Student: The target is a CopG family transcriptional regulator from Lactococcus, possibly just one domain of it. The site is a helical stretch with hydrophobic side chains flanked by charged ones, and the design is an 81-residue minibinder.

Target: MGKRSISVPDDLIKRVEKKTNNFSQFVQEAIVEKLEHANHDNNYNDARIDQLIGAFKSFKVKNDELIQYLLDKESEKIQ

Starting binder: SFEPELTDEIIRLLRRQFRLAKERPDDAEIIMKYIAEGLKAVAPVFSSKARRRLARAAEKGASSLSPEVRSFLSEALDLLR

Structure prediction before any mutation:
Amino acid sequence: MGKRSISVPDDLIKRVEKKTNNFSQFVQEAIVEKLEHANHDNNYNDARIDQLIGAFKSFKVKNDELIQYLLDKESEKIQ
Amino acid sequence: SFEPELTDEIIRLLRRQFRLAKERPDDAEIIMKYIAEGLKAVAPVFSSKARRRLARAAEKGASSLSPEVRSFLSEALDLLR
């Protein structure tokens, strides 16, 4: 049995403990579910969520590129 | 679903970018170019409801900019509609 430390918000811990007496088992099952989801072809809804996140990340990249461009331009003005 | 929350975040970023364009008129053209490329990335994936929200936010944000500067958003707005 492997052990690793993770930080979990106290409110989330309390919500889990209301549902189960076995926090470790609950987390293990959630990890298994996440891994099985990642290992199978997603159903339509999962594939759509991945597409949405991908498109959002592309938007965020353009925003970050703009900020970097403006910062570089300000450095040139100071010179 | 995640879509409303992601749309909210994009709108927040758009408002900030349009504010920058107003405050930095010398950079307004390039700022619109980056906004347009970002919107083009989301348009084919987001729902018609989310696209309408994004289009309204972009049109509102651009309303105080010159027609020349606003024109850089035309293709992106067409894709959103």

How do they meet?

Tutor: Every structure and change in binding here is computed, not measured. The binder's first helix lies against target Leu52, Phe56 and Phe59, while its second runs from target Lys73 back to Arg48. All mutations are in the binder, and each step builds on the baseline, the best design so far.

Student: What does the first step, L13F/R24H/Y34F/E37M, do?

Tutor: It ranks far worse than the start. In the baseline, binder Leu13 touches target Phe59, binder Arg24 pairs with target Glu74, and binder Tyr34 and Glu37 meet target Lys62. The variant cannot be placed reliably, so its contacts are unknown, and no single mutation can be blamed.

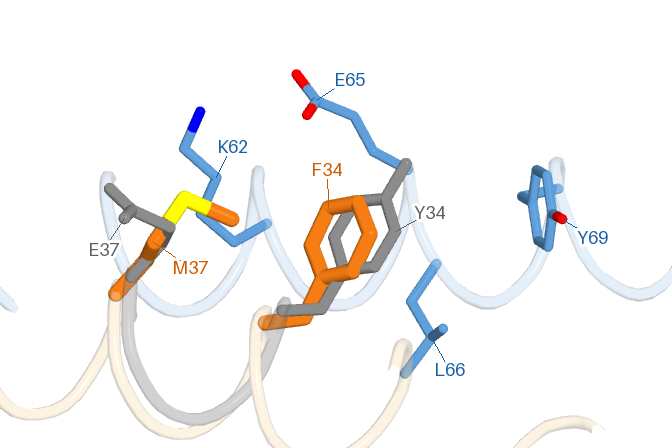
Y34F/E37M beside target Lys62, Glu65, Leu66 and Tyr69, with old side chains gray, new ones orange and target residues blue. In every panel, a dashed line is a polar contact in that particular model; the description keeps to bonds found in a majority of the models.

Student: How about E3R/R24M/D27N/F46H?

Tutor: The predicted effect is strongly negative, with no dependable binding geometry. Binder Glu3, Arg24 and Asp27 originally form salt bridges with target Arg48, Glu74 and Lys73, respectively. Removing or reversing those charges may hurt, as may putting a more polar ring beside target Leu52 and Ala55.

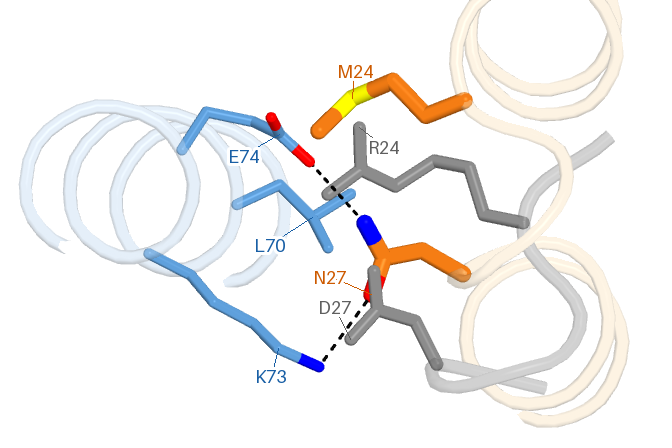
D27N/R24M near target Leu70, Lys73 and Glu74.

Student: And Y34N alone, in the second helix?

Tutor: It ranks worse. Binder Tyr34 spreads across target Lys62, Glu65 and Leu66. Asparagine adds a hydrogen bond to that lysine's backbone but loses the glutamate contact. Although the first helix gains some packing, the result suggests that a small amide cannot replace the broad ring.

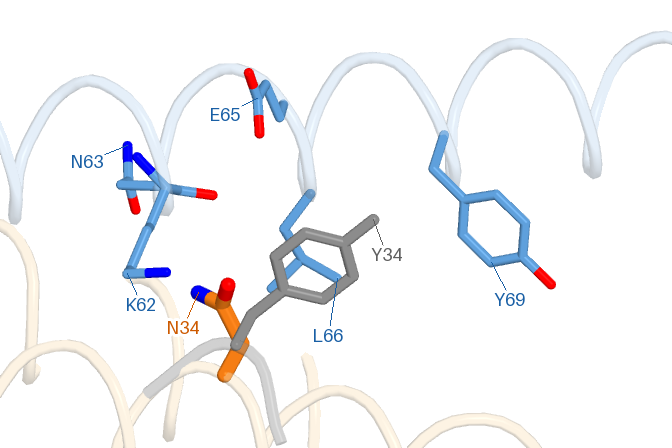
Y34N among target Lys62, Glu65 and Leu66.

Student: What happens with E3S/D27S?

Tutor: This pair is predicted to be highly deleterious, and the binder's placement becomes uncertain. Short, uncharged serines cannot keep the salt bridges to target Arg48 and Lys73. The original acids may anchor opposite ends of the interface, though this step cannot separate their contributions.

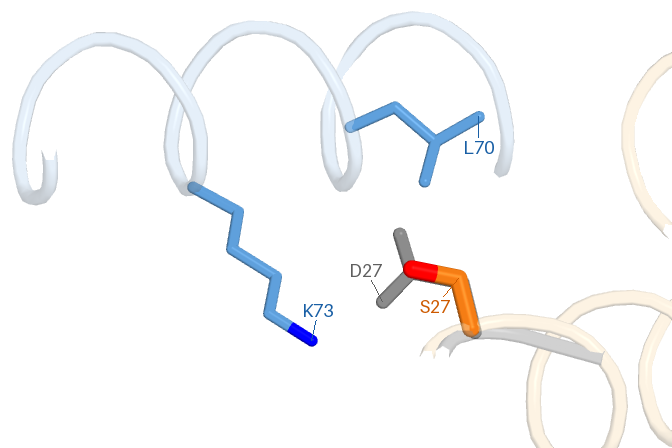
D27S, overlaid on the earlier design's pose, near target Leu70 and Lys73.

Student: What about I10F/E37D?

Tutor: It ranks far worse and yields no trustworthy complex. In the baseline, binder Ile10 fits against target Phe56 and Phe59, and binder Glu37 against target Lys62. Another ring might crowd the phenylalanines, but that is only an inference.

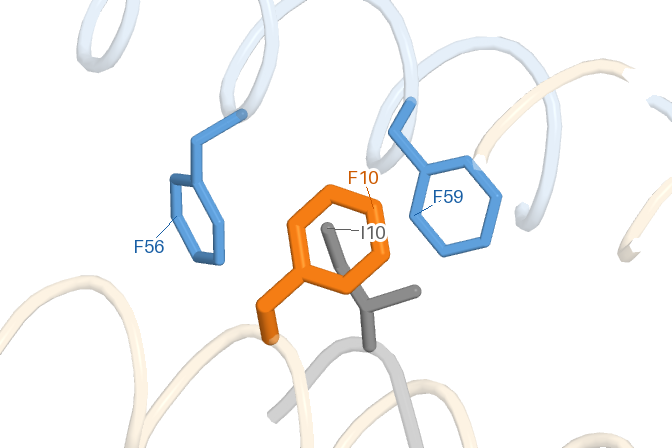
I10F beside target Phe56 and Phe59.

Student: How does L13M, in the first helix, fare?

Tutor: It is predicted to be beneficial and becomes the baseline. Binder Leu13 touches only target Phe59, whereas methionine also reaches target Phe56, Lys60 and Asn63. Its flexible, unbranched chain probably follows this surface more closely while remaining hydrophobic.

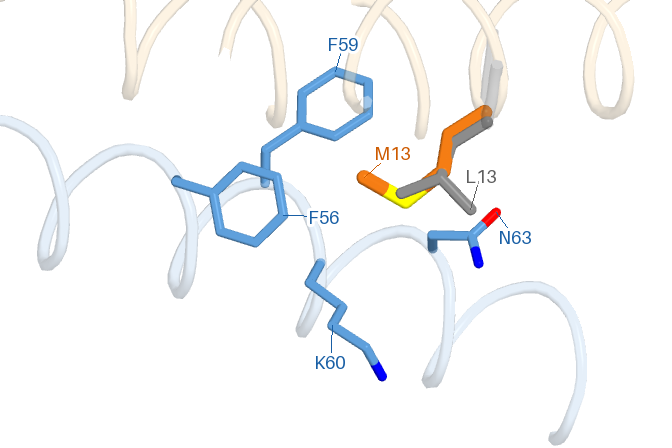
L13M among target Phe56, Phe59, Lys60 and Asn63.

Student: With that carried forward, what does D27I do?

Tutor: The design ranks far worse. Binder Asp27, early in the second helix, rests on target Leu70 and forms a salt bridge with target Lys73. Isoleucine only grazes them, and binder Met13 and Arg24 lose some packing too. An acid seems better suited beside that lysine.

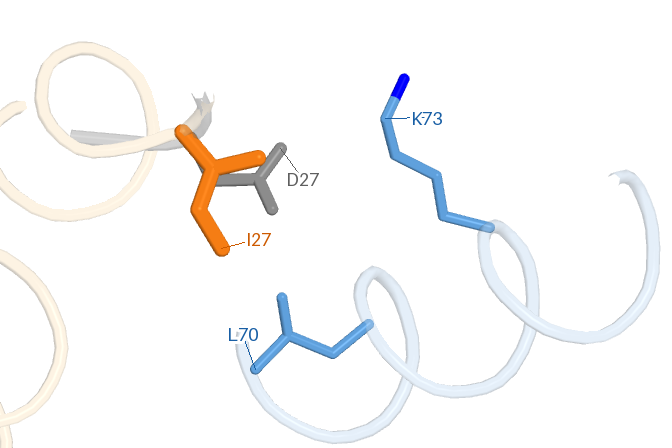
D27I near target Leu70 and Lys73.

Student: And L14N, in the first helix?

Tutor: Its predicted effect is negative. Asparagine still touches target Phe59, as leucine does, but binder Leu39 loses that ring, binder Met13 loses target Phe56, and binder Arg24 loses target Leu70. A polar amide probably unsettles the hydrophobic cluster, since burying it without hydrogen bond partners is costly.

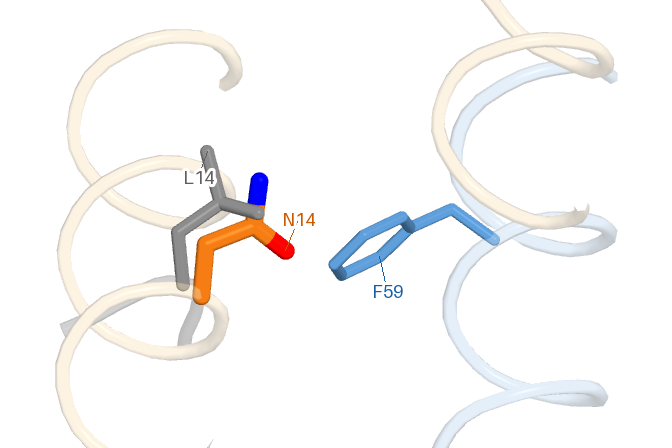
L14N beside target Phe59.

Student: What comes of Y34H?

Tutor: It is predicted to be strongly deleterious. Histidine keeps target Leu66 but gives up the tyrosine's contacts with target Lys62 and Glu65, while binder Glu37 and Phe46 also lose packing. A ring alone is apparently insufficient; the larger, less polar face of tyrosine may be what counts.

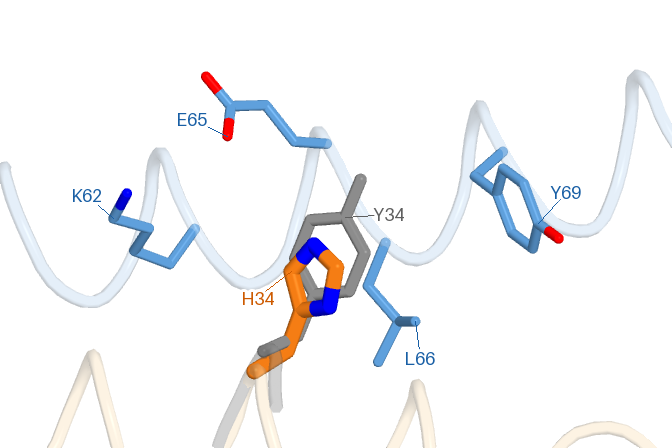
Y34H among target Lys62, Glu65, Leu66 and Tyr69.

Student: How about D27E/I30T, both in the second helix?

Tutor: The pair ranks better and joins the baseline. Binder Glu27 trades the aspartate's salt bridge for a hydrogen bond to target Tyr69, and lies along target Tyr69, Leu70 and Lys73. Binder Thr30 touches that tyrosine just as isoleucine does, and binder Leu20 picks up target Leu70. Glutamate's extra reach may help, but neither mutation is tried alone.

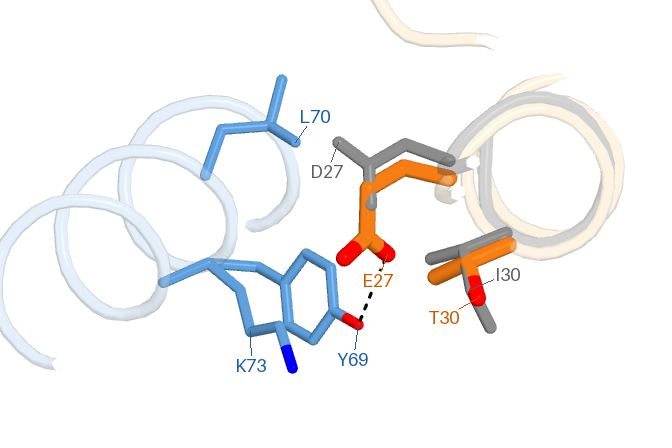
D27E/I30T beside target Tyr69, Leu70 and Lys73.

Student: What does E3K/T30V/L39E/V45A give?

Tutor: The predicted effect is very negative, with no reliable bound arrangement. E3K reverses the charge facing target Arg48, L39E puts an acid beside target Phe59, and V45A trims a side chain covering target Gln51, Leu52 and Ala55. Any of these could hurt, and T30V, beside target Tyr69, cannot be judged separately.

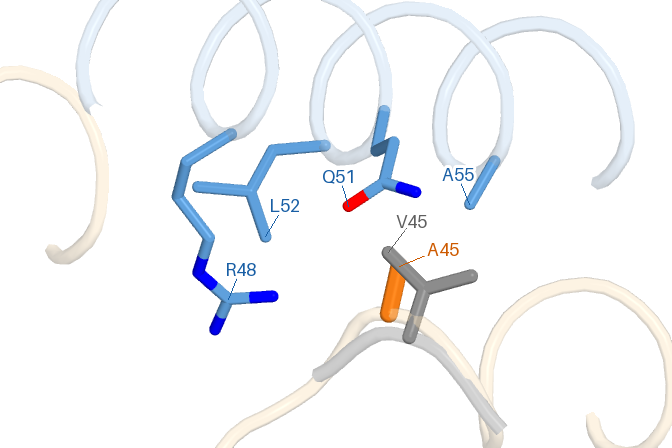
V45A, overlaid on the earlier design's pose, near target Arg48, Gln51, Leu52 and Ala55.

Student: And F2L/L20W/A55L/S74R?

Tutor: This set is predicted to be beneficial, and all of it enters the baseline. In the first helix, binder Trp20 covers target Leu66 and Ile67 as well as Leu70, and binder Leu2 adds target Ile53 to the existing Ile49 contact. Binder Leu55 and Arg74, in the third and fourth helices, have no consistent target contact, like their predecessors. Wider hydrophobic coverage is a plausible explanation, though the credit cannot be divided.

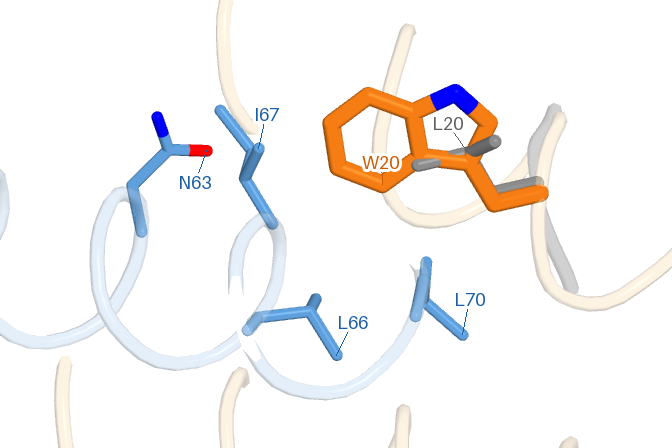
L20W among target Asn63, Leu66, Ile67 and Leu70.

Student: What about F46A, in the loop after the second helix?

Tutor: It ranks far worse. Binder Phe46 covers target Leu52 and Ala55, whereas alanine merely brushes target Arg48. Contacts shift elsewhere too, with binder Leu2 losing target Ile53. The ring probably seats this end of the interface in a way a methyl group cannot.

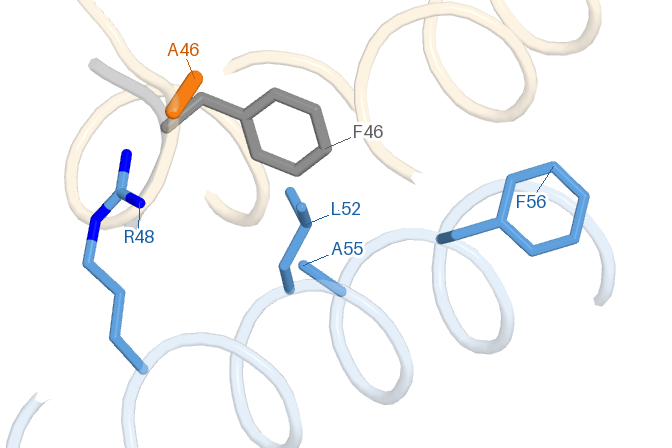
F46A near target Arg48, Leu52, Ala55 and Phe56.

Student: How does I10M/M13H/W20L/L39V compare?

Tutor: It is predicted to be highly deleterious. Binder Met10 retains target Phe56 and Phe59, while binder His13 hydrogen bonds to target Asn63 but loses target Phe56 and Lys60. The smaller binder Leu20 scarcely reaches target Ile67 and Leu70, and binder Val39 only skims target Phe59. Together, the packing losses seem to outweigh the polar gains.

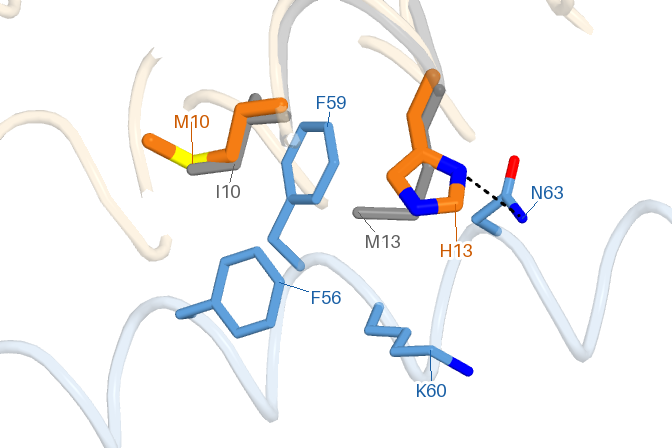
M13H/I10M beside target Phe56, Phe59, Lys60 and Asn63.

Student: What happens with Q17T/R24N/T30I/V45P?

Tutor: That ranks far worse. Binder Thr17 keeps the hydrogen bond to target Asn63 but loses target Leu66, and binder Asn24 gives up the salt bridge to target Glu74. Binder Pro45 loses target Leu52 and the backbone hydrogen bond to target Arg48, while binder Ile30 still meets target Tyr69. The damage may be spread across several positions.

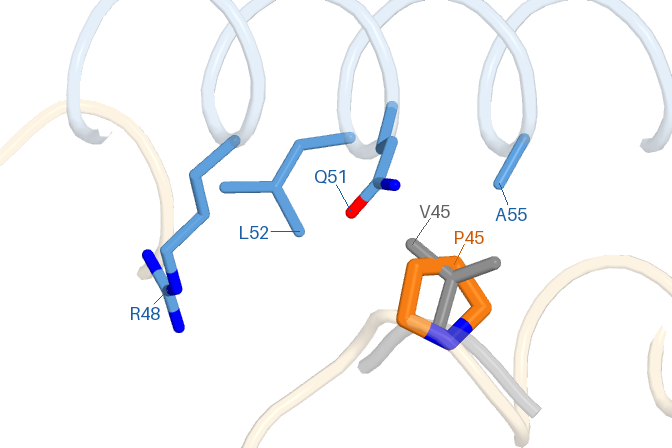
V45P near target Arg48, Gln51, Leu52 and Ala55.

Student: And W20L/Y34N?

Tutor: The predicted effect is strongly negative. Binder Leu20 keeps only target Leu70. Binder Asn34 again bonds to the backbone of target Lys62, but lacks the tyrosine's contacts with target Glu65 and Tyr69. A new salt bridge from binder Glu27 to target Lys73 apparently cannot offset the loss of both large rings.

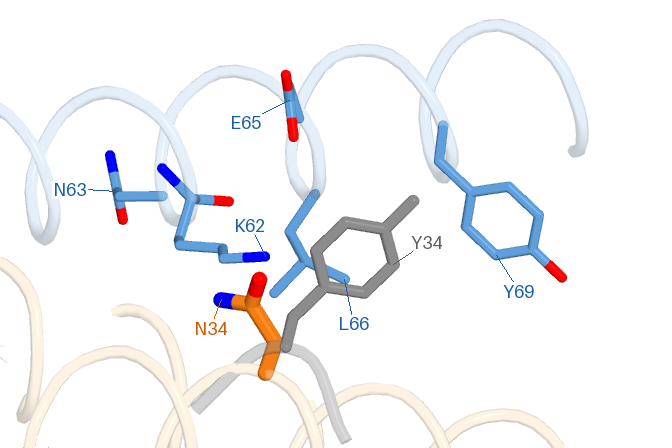
Y34N beside target Lys62, Glu65, Leu66 and Tyr69.

Student: What does E37D do by itself?

Tutor: It is predicted to be roughly neutral, so the baseline keeps Glu37. Either acid reaches from the second helix to target Lys62, and aspartate adds a salt bridge; the contacts do not explain why that brings no gain. This also points toward I10F as the trouble in I10F/E37D, although the baseline differs.

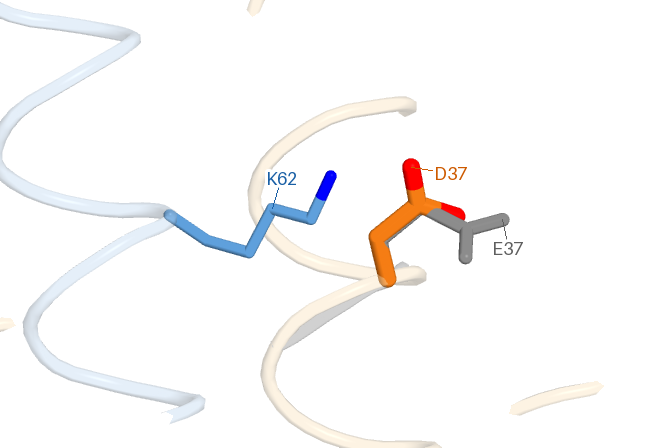
E37D beside target Lys62.

Student: Which design is best overall?

Tutor: The one carrying F2L/L13M/L20W/D27E/I30T/A55L/S74R. It ranks far better than the start, and its interface is predicted with confidence.

Final binder: SLEPELTDEIIRMLRRQFRWAKERPDEAETIMKYIAEGLKAVAPVFSSKARRRLLRAAEKGASSLSPEVRSFLREALDLLR

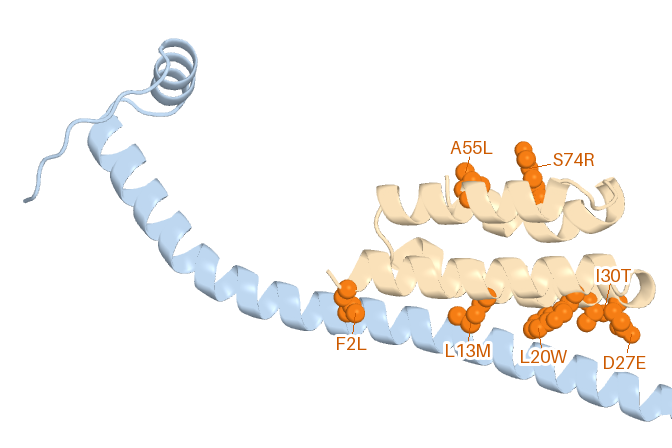
The whole final complex, with the target pale blue, the binder pale orange and side chains that differ from the start as orange spheres.

Student: So what does this target want from a binder?

Tutor: The predictions favor broad hydrophobic coverage. Around target Phe56 and Phe59, that means aliphatic side chains: binder Ile10, Leu14, Leu39 and flexible Met13. Around target Leu66, it means large rings, binder Trp20 and Tyr34. Binder Val45 and Phe46 cover target Leu52 and Ala55.

They also favor polar partners along that strip: binder Glu3 for target Arg48, binder Gln17 for target Asn63, binder Arg24 for target Glu74, and an acid at binder position 27 near target Tyr69 and Lys73. Binder position 37 accepts either acid. The evidence is most direct at binder positions 13, 14, 27, 34, 37 and 46, where mutations are tried singly.

The predictions argue against shrinking the binder's rings at positions 20, 34 and 46, placing polar groups beside target Phe59, or stripping the charges at the ends. Here, an added hydrogen bond does not appear to repay the loss of a large hydrophobic surface.